# Changing a nanobody against a Dictyoglomus biotin attachment protein

A lysine in a tight turn between two strands is the landmark of this site on the biotin attachment protein from Dictyoglomus. The binder is a 126-residue nanobody. All structures and binding outcomes here are computed, and none is an experimental measurement.

Target, possibly one domain of the protein: MVKNIVMPKVSDVMENGTVTTWLKKEGEKIQKGEPLLEIEVEKAIMEIESEYDGYLRKILVKEGETVPVGTVLAYVTDTLDEEIPE

Starting nanobody: DVQLVESGGGLVQAGGSLRVSCAASGRTSSLSLMGWFRQAPGKEREFVAAIILVFGITYYADSVKGRFTISRDSAKNTVYLQMNSLKPEDTAVYYCAAAPRVSLRRYRDTSAYDYWGQGTQVTVSS

This is the structural model for those sequences.
Amino acid sequence: MVKNIVMPKVSDVMENGTVTTWLKKEGEKIQKGEPLLEIEVEKAIMEIESEYDGYLRKILVKEGETVPVGTVLAYVTDTLDEEIPE
Amino acid sequence: DVQLVESGGGLVQAGGSLRVSCAASGRTSSLSLMGWFRQAPGKEREFVAAIILVFGITYYADSVKGRFTISRDSAKNTVYLQMNSLKPEDTAVYYCAAAPRVSLRRYRDTSAYDYWGQGTQVTVSS
Repeated sequence: MVKNIVMPKVSDVMENGTVTTWLKKEGEKIQKGEPLLEIEVEKAIMEIESEYDGYLRKILVKEGETVPVGTVLAYVTDTLDEEIPE
Repeated sequence: DVQLVESGGGLVQAGGSLRVSCAASGRTSSLSLMGWFRQAPGKEREFVAAIILVFGITYYADSVKGRFTISRDSAKNTVYLQMNSLKPEDTAVYYCAAAPRVSLRRYRDTSAYDYWGQGTQVTVSS
């Protein structure tokens, strides 16, 4: 099953965030609660943890890109052989 | 690098108030999180309060909630801990801590902080 990692809303007034660092690579196994990426919001660097167990299959938003809250940042699947969009 | 210097500790009667300060210097523009921890004799360093600098969002340990207030003076890169209704159990060395990133899950853990002050003693007498 494909699960989406989305740009989280980390403050009430947040509209956009910037991906600064991916802490995991495509194909890497991840666990719920594990640090997955860092984002910048209003000059604060926020560490974002995975909500899922699985494999980080595809990164859609690269380091340095600014996107709205709710934008899909990456795909996670239970296994490496699952089909993913695009 | 970042240096943190605490001040304002001292002796105070139970029920009294005290304000401790933490002045940050050096590469302070990179800091996202500052907080206070404390350590009583024979105990481990425990979380007291934290503030996300740019947002002003605050967090407190349950044992101090409603009695302590963390705040900041962004013009001076200084964070304060106002301690009211002090109890003998609040006696400890209070440490200022800072980090370049915010961990929403680990901000209560010492491992989430990169920089530490030398501490200031707070003693609450009966």

Numbering is sequential along each chain, with no antibody scheme. The lysine is target K43, and the strand after it runs from A44 to E49. The nanobody's CDR3 lies along that strand, while CDR2 sits by the turn and target S11. Each candidate is built on and compared with the baseline, the best design so far.

## S103H and R105K

Together, S103H and R105K in CDR3 are predicted to weaken binding. In the baseline, S103 only grazes target E47 and E49, while R105 forms a salt bridge with E49. Lysine keeps the charge, but the candidate has no reliable pose, and neither change can be blamed individually.

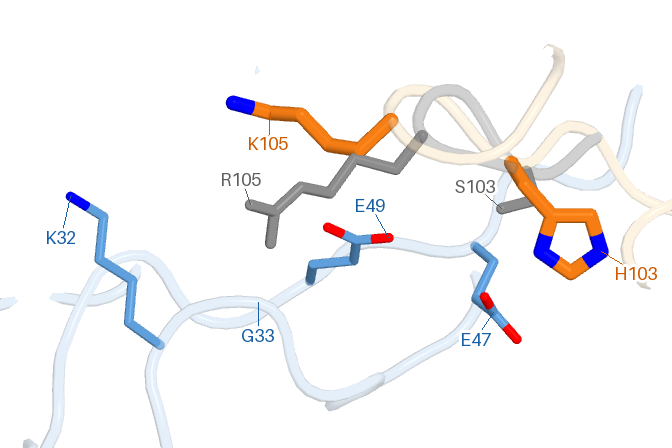
S103H and R105K near target E47 and E49, with old side chains gray, new ones orange and target residues blue. The close-ups each come from a single predicted structure, whose polar contacts are dashed; the discussion ignores those that don't recur across predictions.

## L104Y

L104Y is predicted to bind worse. The CDR3 leucine rests against target M46, a natural hydrophobic pairing. Tyrosine adds a rigid ring and a polar hydroxyl, which may fit poorly here, though the model cannot place this candidate well enough to tell.

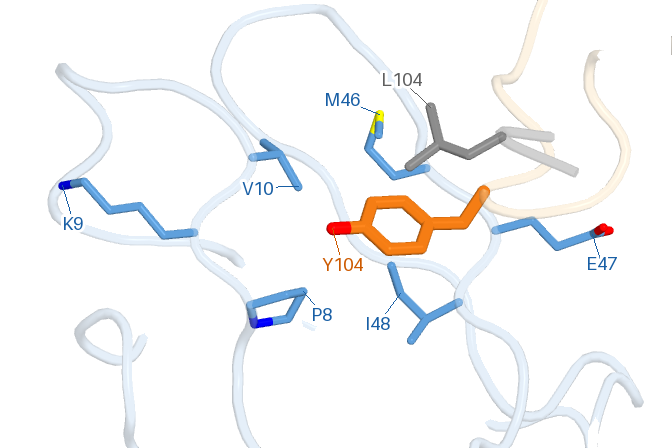
L104Y with target P8, V10, M46 and I48.

## S32N and F55V

Combining S32N in CDR1 with F55V in CDR2 gives a poorer predicted binder. S32 touches target A44 and hydrogen-bonds to the I45 backbone, and F55 lies against target S11, V41 and E42. Both sets of contacts could be disturbed, but no dependable pose emerges to separate the effects.

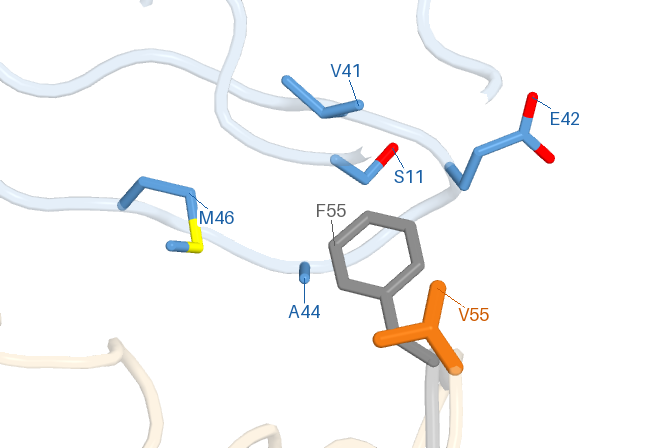
F55V, overlaid on the baseline pose, with target S11, V41 and E42.

## F55Y

F55Y alone is predicted to be deleterious. It adds just a hydroxyl to the ring that meets target S11, V41 and E42. The pose becomes uncertain, so the contacts offer no explanation.

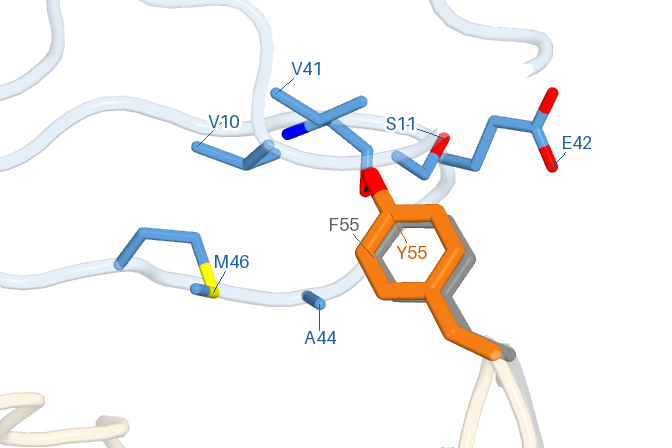
F55Y beside target S11, V41 and E42.

## R106I

R106I is predicted to impair binding. The CDR3 arginine forms a salt bridge with target E47, which isoleucine cannot do. Losing that charge pair is a plausible cause, although the candidate's placement is unresolved.

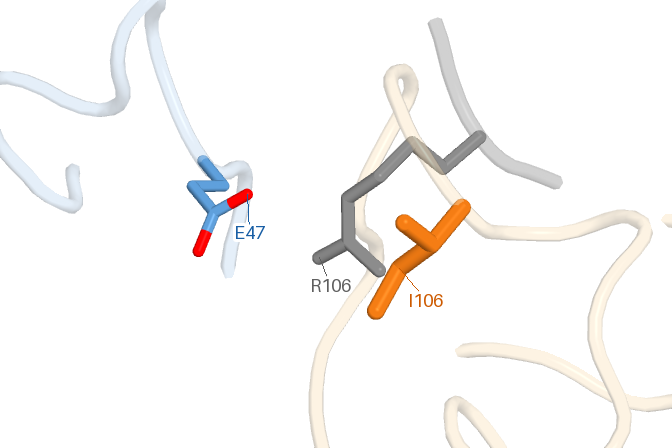
R106I next to target E47.

## S103N

S103N is predicted to improve binding. Where serine barely reaches target E47 and E49, asparagine hydrogen-bonds to both and lies against E49. Its longer side chain and amide donor probably suit this acidic pair. Binder R101 also gains contact with E47, and this candidate becomes the baseline.

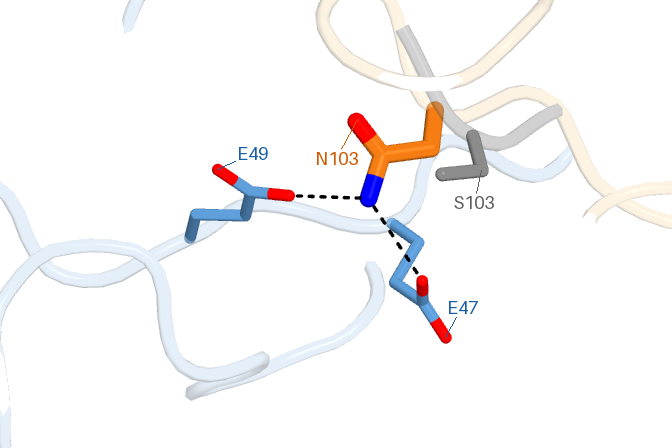
S103N with target E47 and E49.

## R101Q

With R101Q, the nanobody is predicted to bind far worse. This CDR3 arginine makes a salt bridge to target E38 and leans on I45 and E47. Glutamine has no charge to offer, which may matter in this arrangement, but there is no trustworthy pose to inspect.

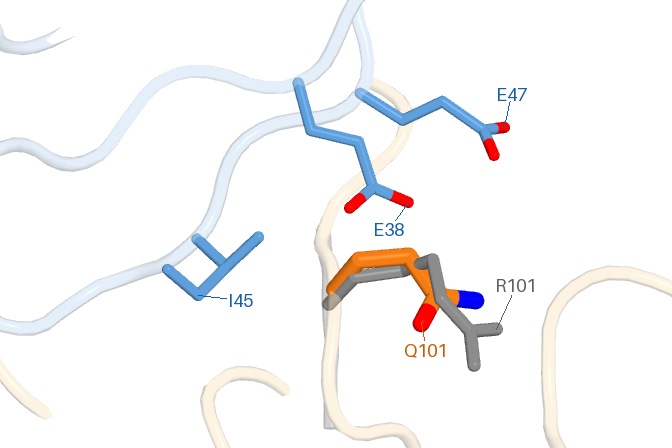
R101Q near target E38, I45 and E47.

## R105N

R105N is predicted to be beneficial. The salt bridge with target E49 becomes a hydrogen bond, and the side chain still sits against that glutamate. A compact polar group apparently serves well here without a charge. Elsewhere, binder R106 gains contact with target P35, and binder V54 loses contact with target A44. The change is carried forward.

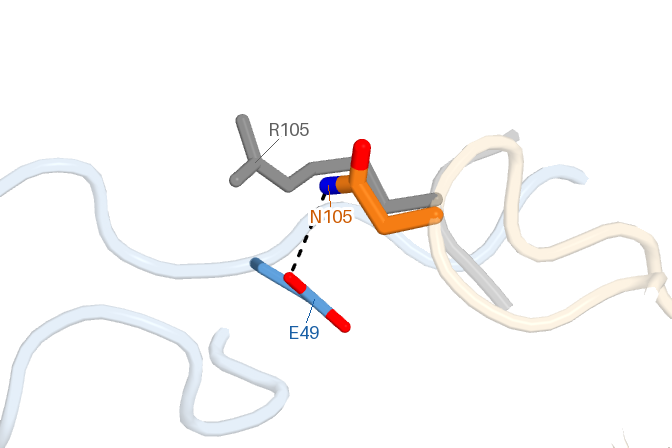
R105N beside target E49.

## V54G and F55Y

The CDR2 pair V54G and F55Y is predicted to be neutral. Valine contacts target E42 and K43, whereas glycine only brushes E42 and A44. Tyrosine keeps the ring's contacts with target S11, V41 and E42 but loses A44, which binder S32 now touches.

Glycine's flexibility might accommodate the tyrosine that fared worse earlier, though CDR3 has also changed since then. The baseline stays.

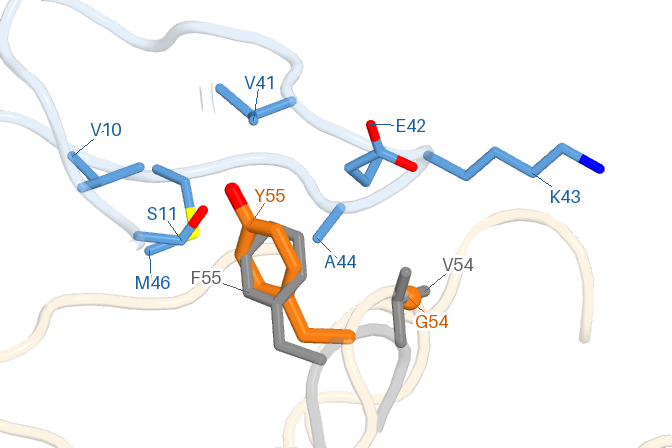
V54G and F55Y with target S11, V41, E42, K43 and A44.

## F55N and R101L

F55N with R101L makes a better predicted binder. Asparagine replaces the ring's broad contact with hydrogen bonds to the backbone of target V41 and E42, a sensible use of an amide at a turn. Leucine gives up the target E38 salt bridge and I45 contact but still rests on E47.

The pose shifts. In CDR2, I52 now meets target M46, V54 meets target A44, and I57 meets target S11. Hydrogen bonds are lost from binder S32 and V102 to target I45, and from binder N105 to target E49. This comparison cannot divide the credit, and both changes enter the baseline.

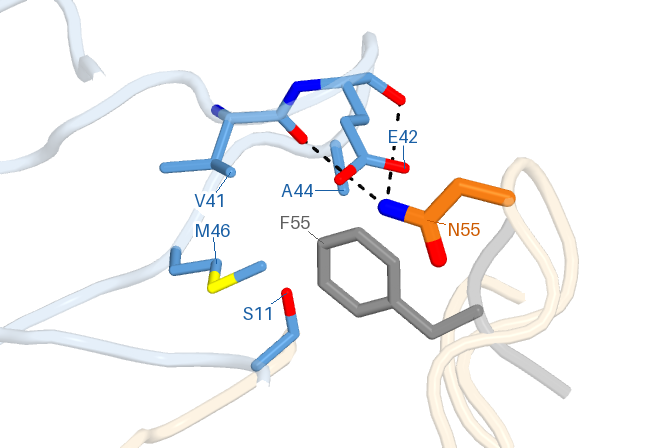
F55N with target S11, V41, E42 and A44.

## I57E and N103S

I57E plus N103S is predicted to weaken binding greatly. The first puts a negative charge where isoleucine touches target S11, on an already acidic face. The second removes the amide that bonds to target E47 and E49. Either could hurt, and no clear pose is available to distinguish them.

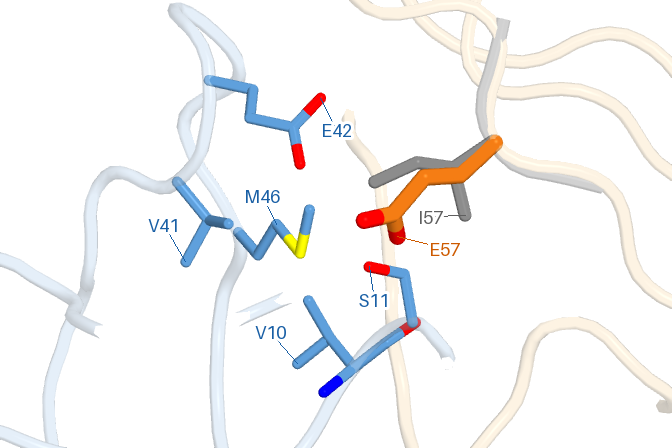
I57E, overlaid on the baseline pose, near target V10, S11 and E42.

## L104W

L104W is predicted to strengthen binding. By now the leucine contacts target V10, M46 and I48 and shares a backbone hydrogen bond with E47. Tryptophan keeps all of this and also reaches target P8 and K9, so fuller coverage of a largely hydrophobic patch is the likely benefit.

The earlier tyrosine came before the pose shifted and carries a hydroxyl, so its result need not reflect size. W104 joins the baseline.

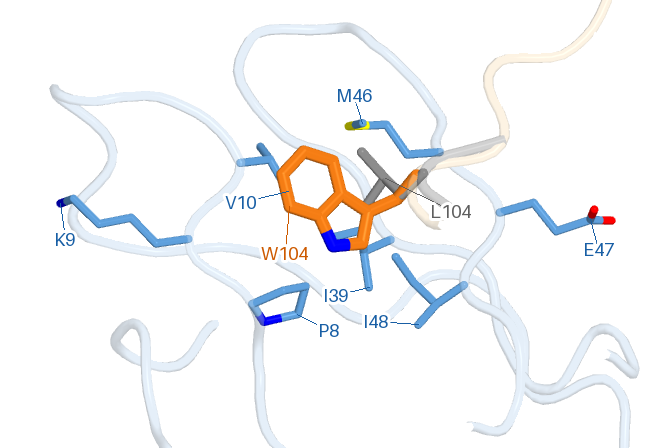
L104W among target P8, K9, V10, M46 and I48.

## I52K and Y59T

Changing CDR2 with I52K and Y59T gives a much poorer predicted binder. Lysine brings a charge to the hydrophobic contact with target M46. Threonine is probably too short to reproduce the tyrosine's hydrogen bond to the target V10 backbone. The pose is unreliable, and the two effects remain entangled.

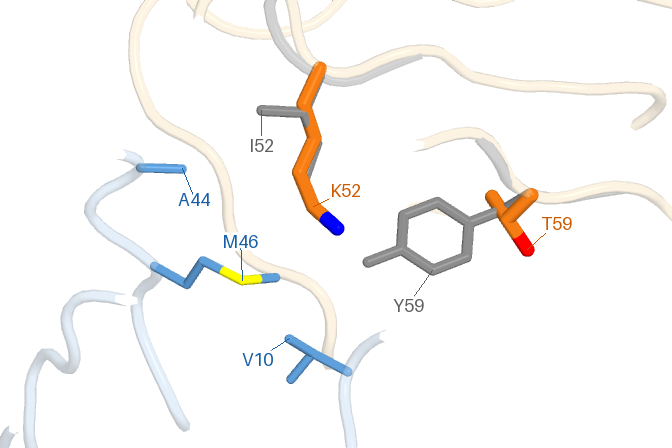
I52K and Y59T, overlaid on the baseline pose, with target V10, A44 and M46.

## L101R

Restoring arginine with L101R leaves predicted binding about the same. Leucine touches target E47, while arginine finds no persistent partner and does not recover its E38 salt bridge. Position 101 seems to matter less in the shifted pose, which suggests that F55N supplied most of their joint gain. L101 stays.

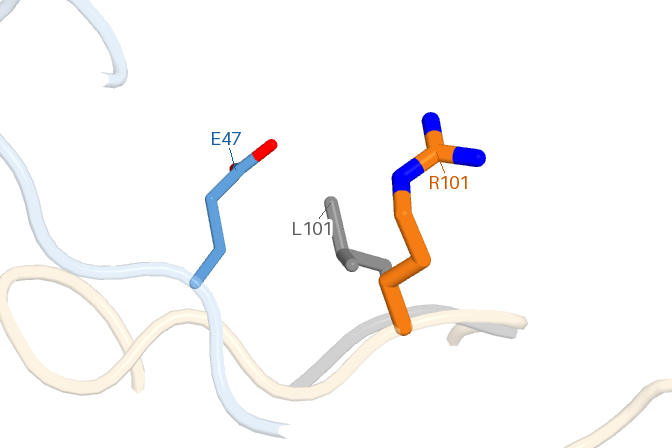
L101R beside target E47.

## R106Y

R106Y is predicted to be strongly deleterious. In this baseline, the arginine's salt bridge is with target E49. Tyrosine still lies against that residue but cannot pair with its charge, suggesting that contact alone is not enough.

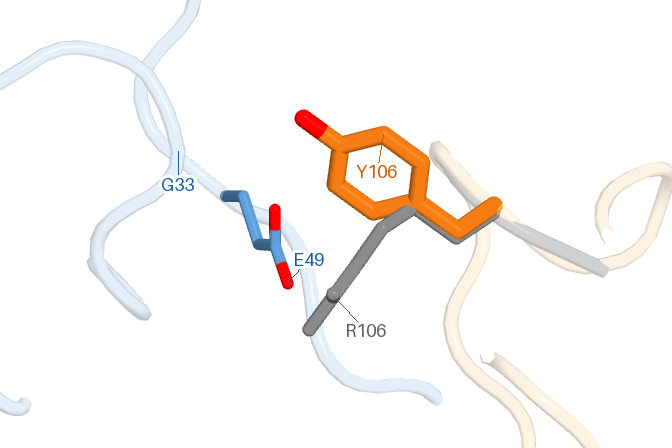
R106Y with target G33 and E49.

## I52T

I52T is predicted to impair binding severely. Threonine is branched like isoleucine but smaller and more polar, so it probably covers target M46 less well. This is inferred from chemistry, since the model settles on no convincing pose.

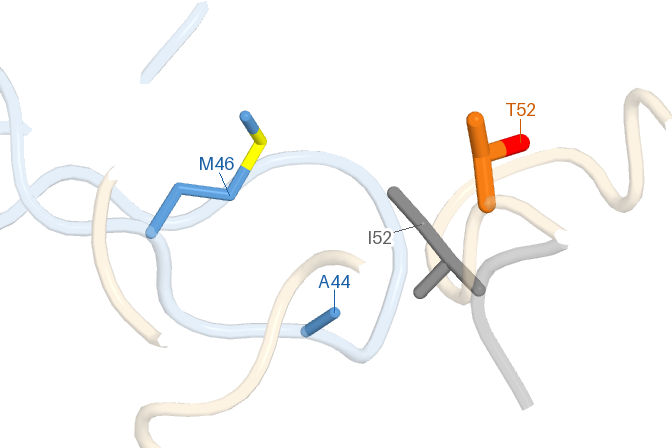
I52T near target A44 and M46.

## N105V

The N105V candidate is predicted to bind much worse. Here the asparagine rests on target E49 and hydrogen-bonds to its backbone. Valine has no polar side-chain group, and its branching may constrain the loop. With the placement in doubt, either reason is tentative.

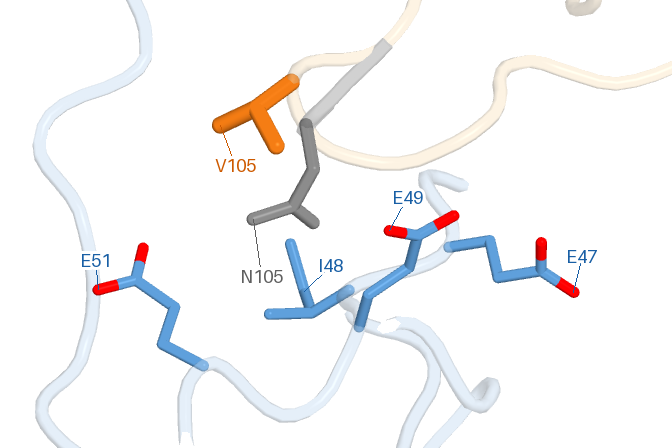
N105V, overlaid on the baseline pose, with target E47, I48 and E49.

## R106E

Reversing the charge with R106E is predicted to weaken binding sharply. The salt bridge to target E49 disappears, and glutamate makes no lasting target contact. The pose moves, and binder I52 comes away from target M46. Repulsion from the acidic surface probably adds to the cost of the lost bridge.

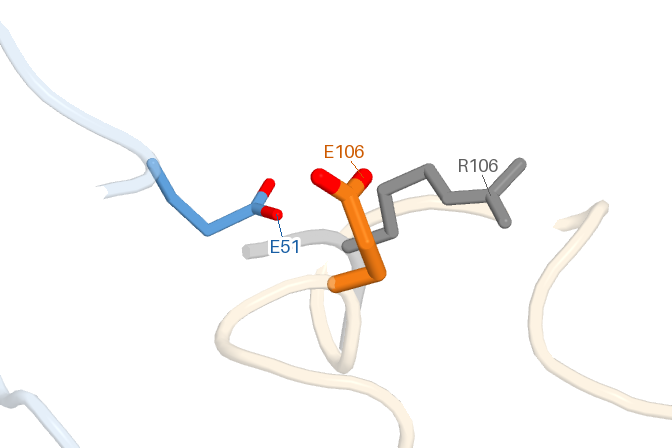
R106E near target E51, with the baseline binder overlaid on the new pose.

## W104V

W104V is predicted to bind worse. Valine retains the contacts with target V10, M46 and I48 and the backbone bond to E47, but it falls short of P8 and K9. That supports the idea that tryptophan's extra reach is useful.

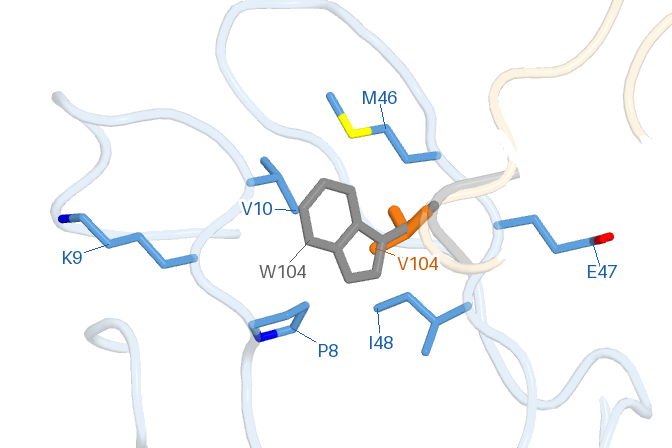
W104V with target P8, K9, V10, M46 and I48.

## What this target wants

The best design overall carries F55N, R101L, S103N, L104W and R105N. It is predicted to bind far better than the starting nanobody, and its interface is modelled with confidence.

Final nanobody: DVQLVESGGGLVQAGGSLRVSCAASGRTSSLSLMGWFRQAPGKEREFVAAIILVNGITYYADSVKGRFTISRDSAKNTVYLQMNSLKPEDTAVYYCAAAPLVNWNRYRDTSAYDYWGQGTQVTVSS

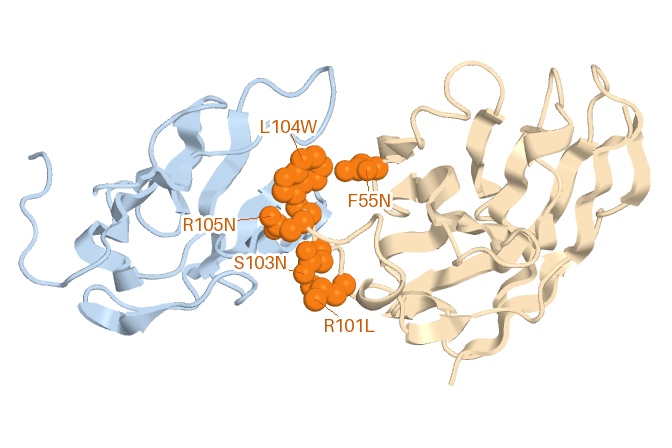
The final complex, with the target pale blue, the binder pale orange and side chains that differ from the start as orange spheres.

The predictions favor a CDR3 whose backbone pairs with target E47 through binder V102 and W104, with side chains matched to two kinds of surface. The hydrophobic patch around target V10, M46 and I48 suits tryptophan at binder 104, long enough to reach P8 and K9, and isoleucine at binder 52 against M46. The acidic pair, target E47 and E49, suits asparagines at binder 103 and 105 and arginine at 106.

In CDR2, the predictions favor asparagine at 55 for the backbone of target V41 and E42. Binder Y59 and I57, which meet target V10 and S11, are reasonable to keep, although each was changed only as part of a pair. Binder 101 accepts leucine or arginine in the final pose.

The predictions argue against a polar residue at binder 52, a small side chain at 104, valine at 105, and loss or reversal of the positive charge at 106.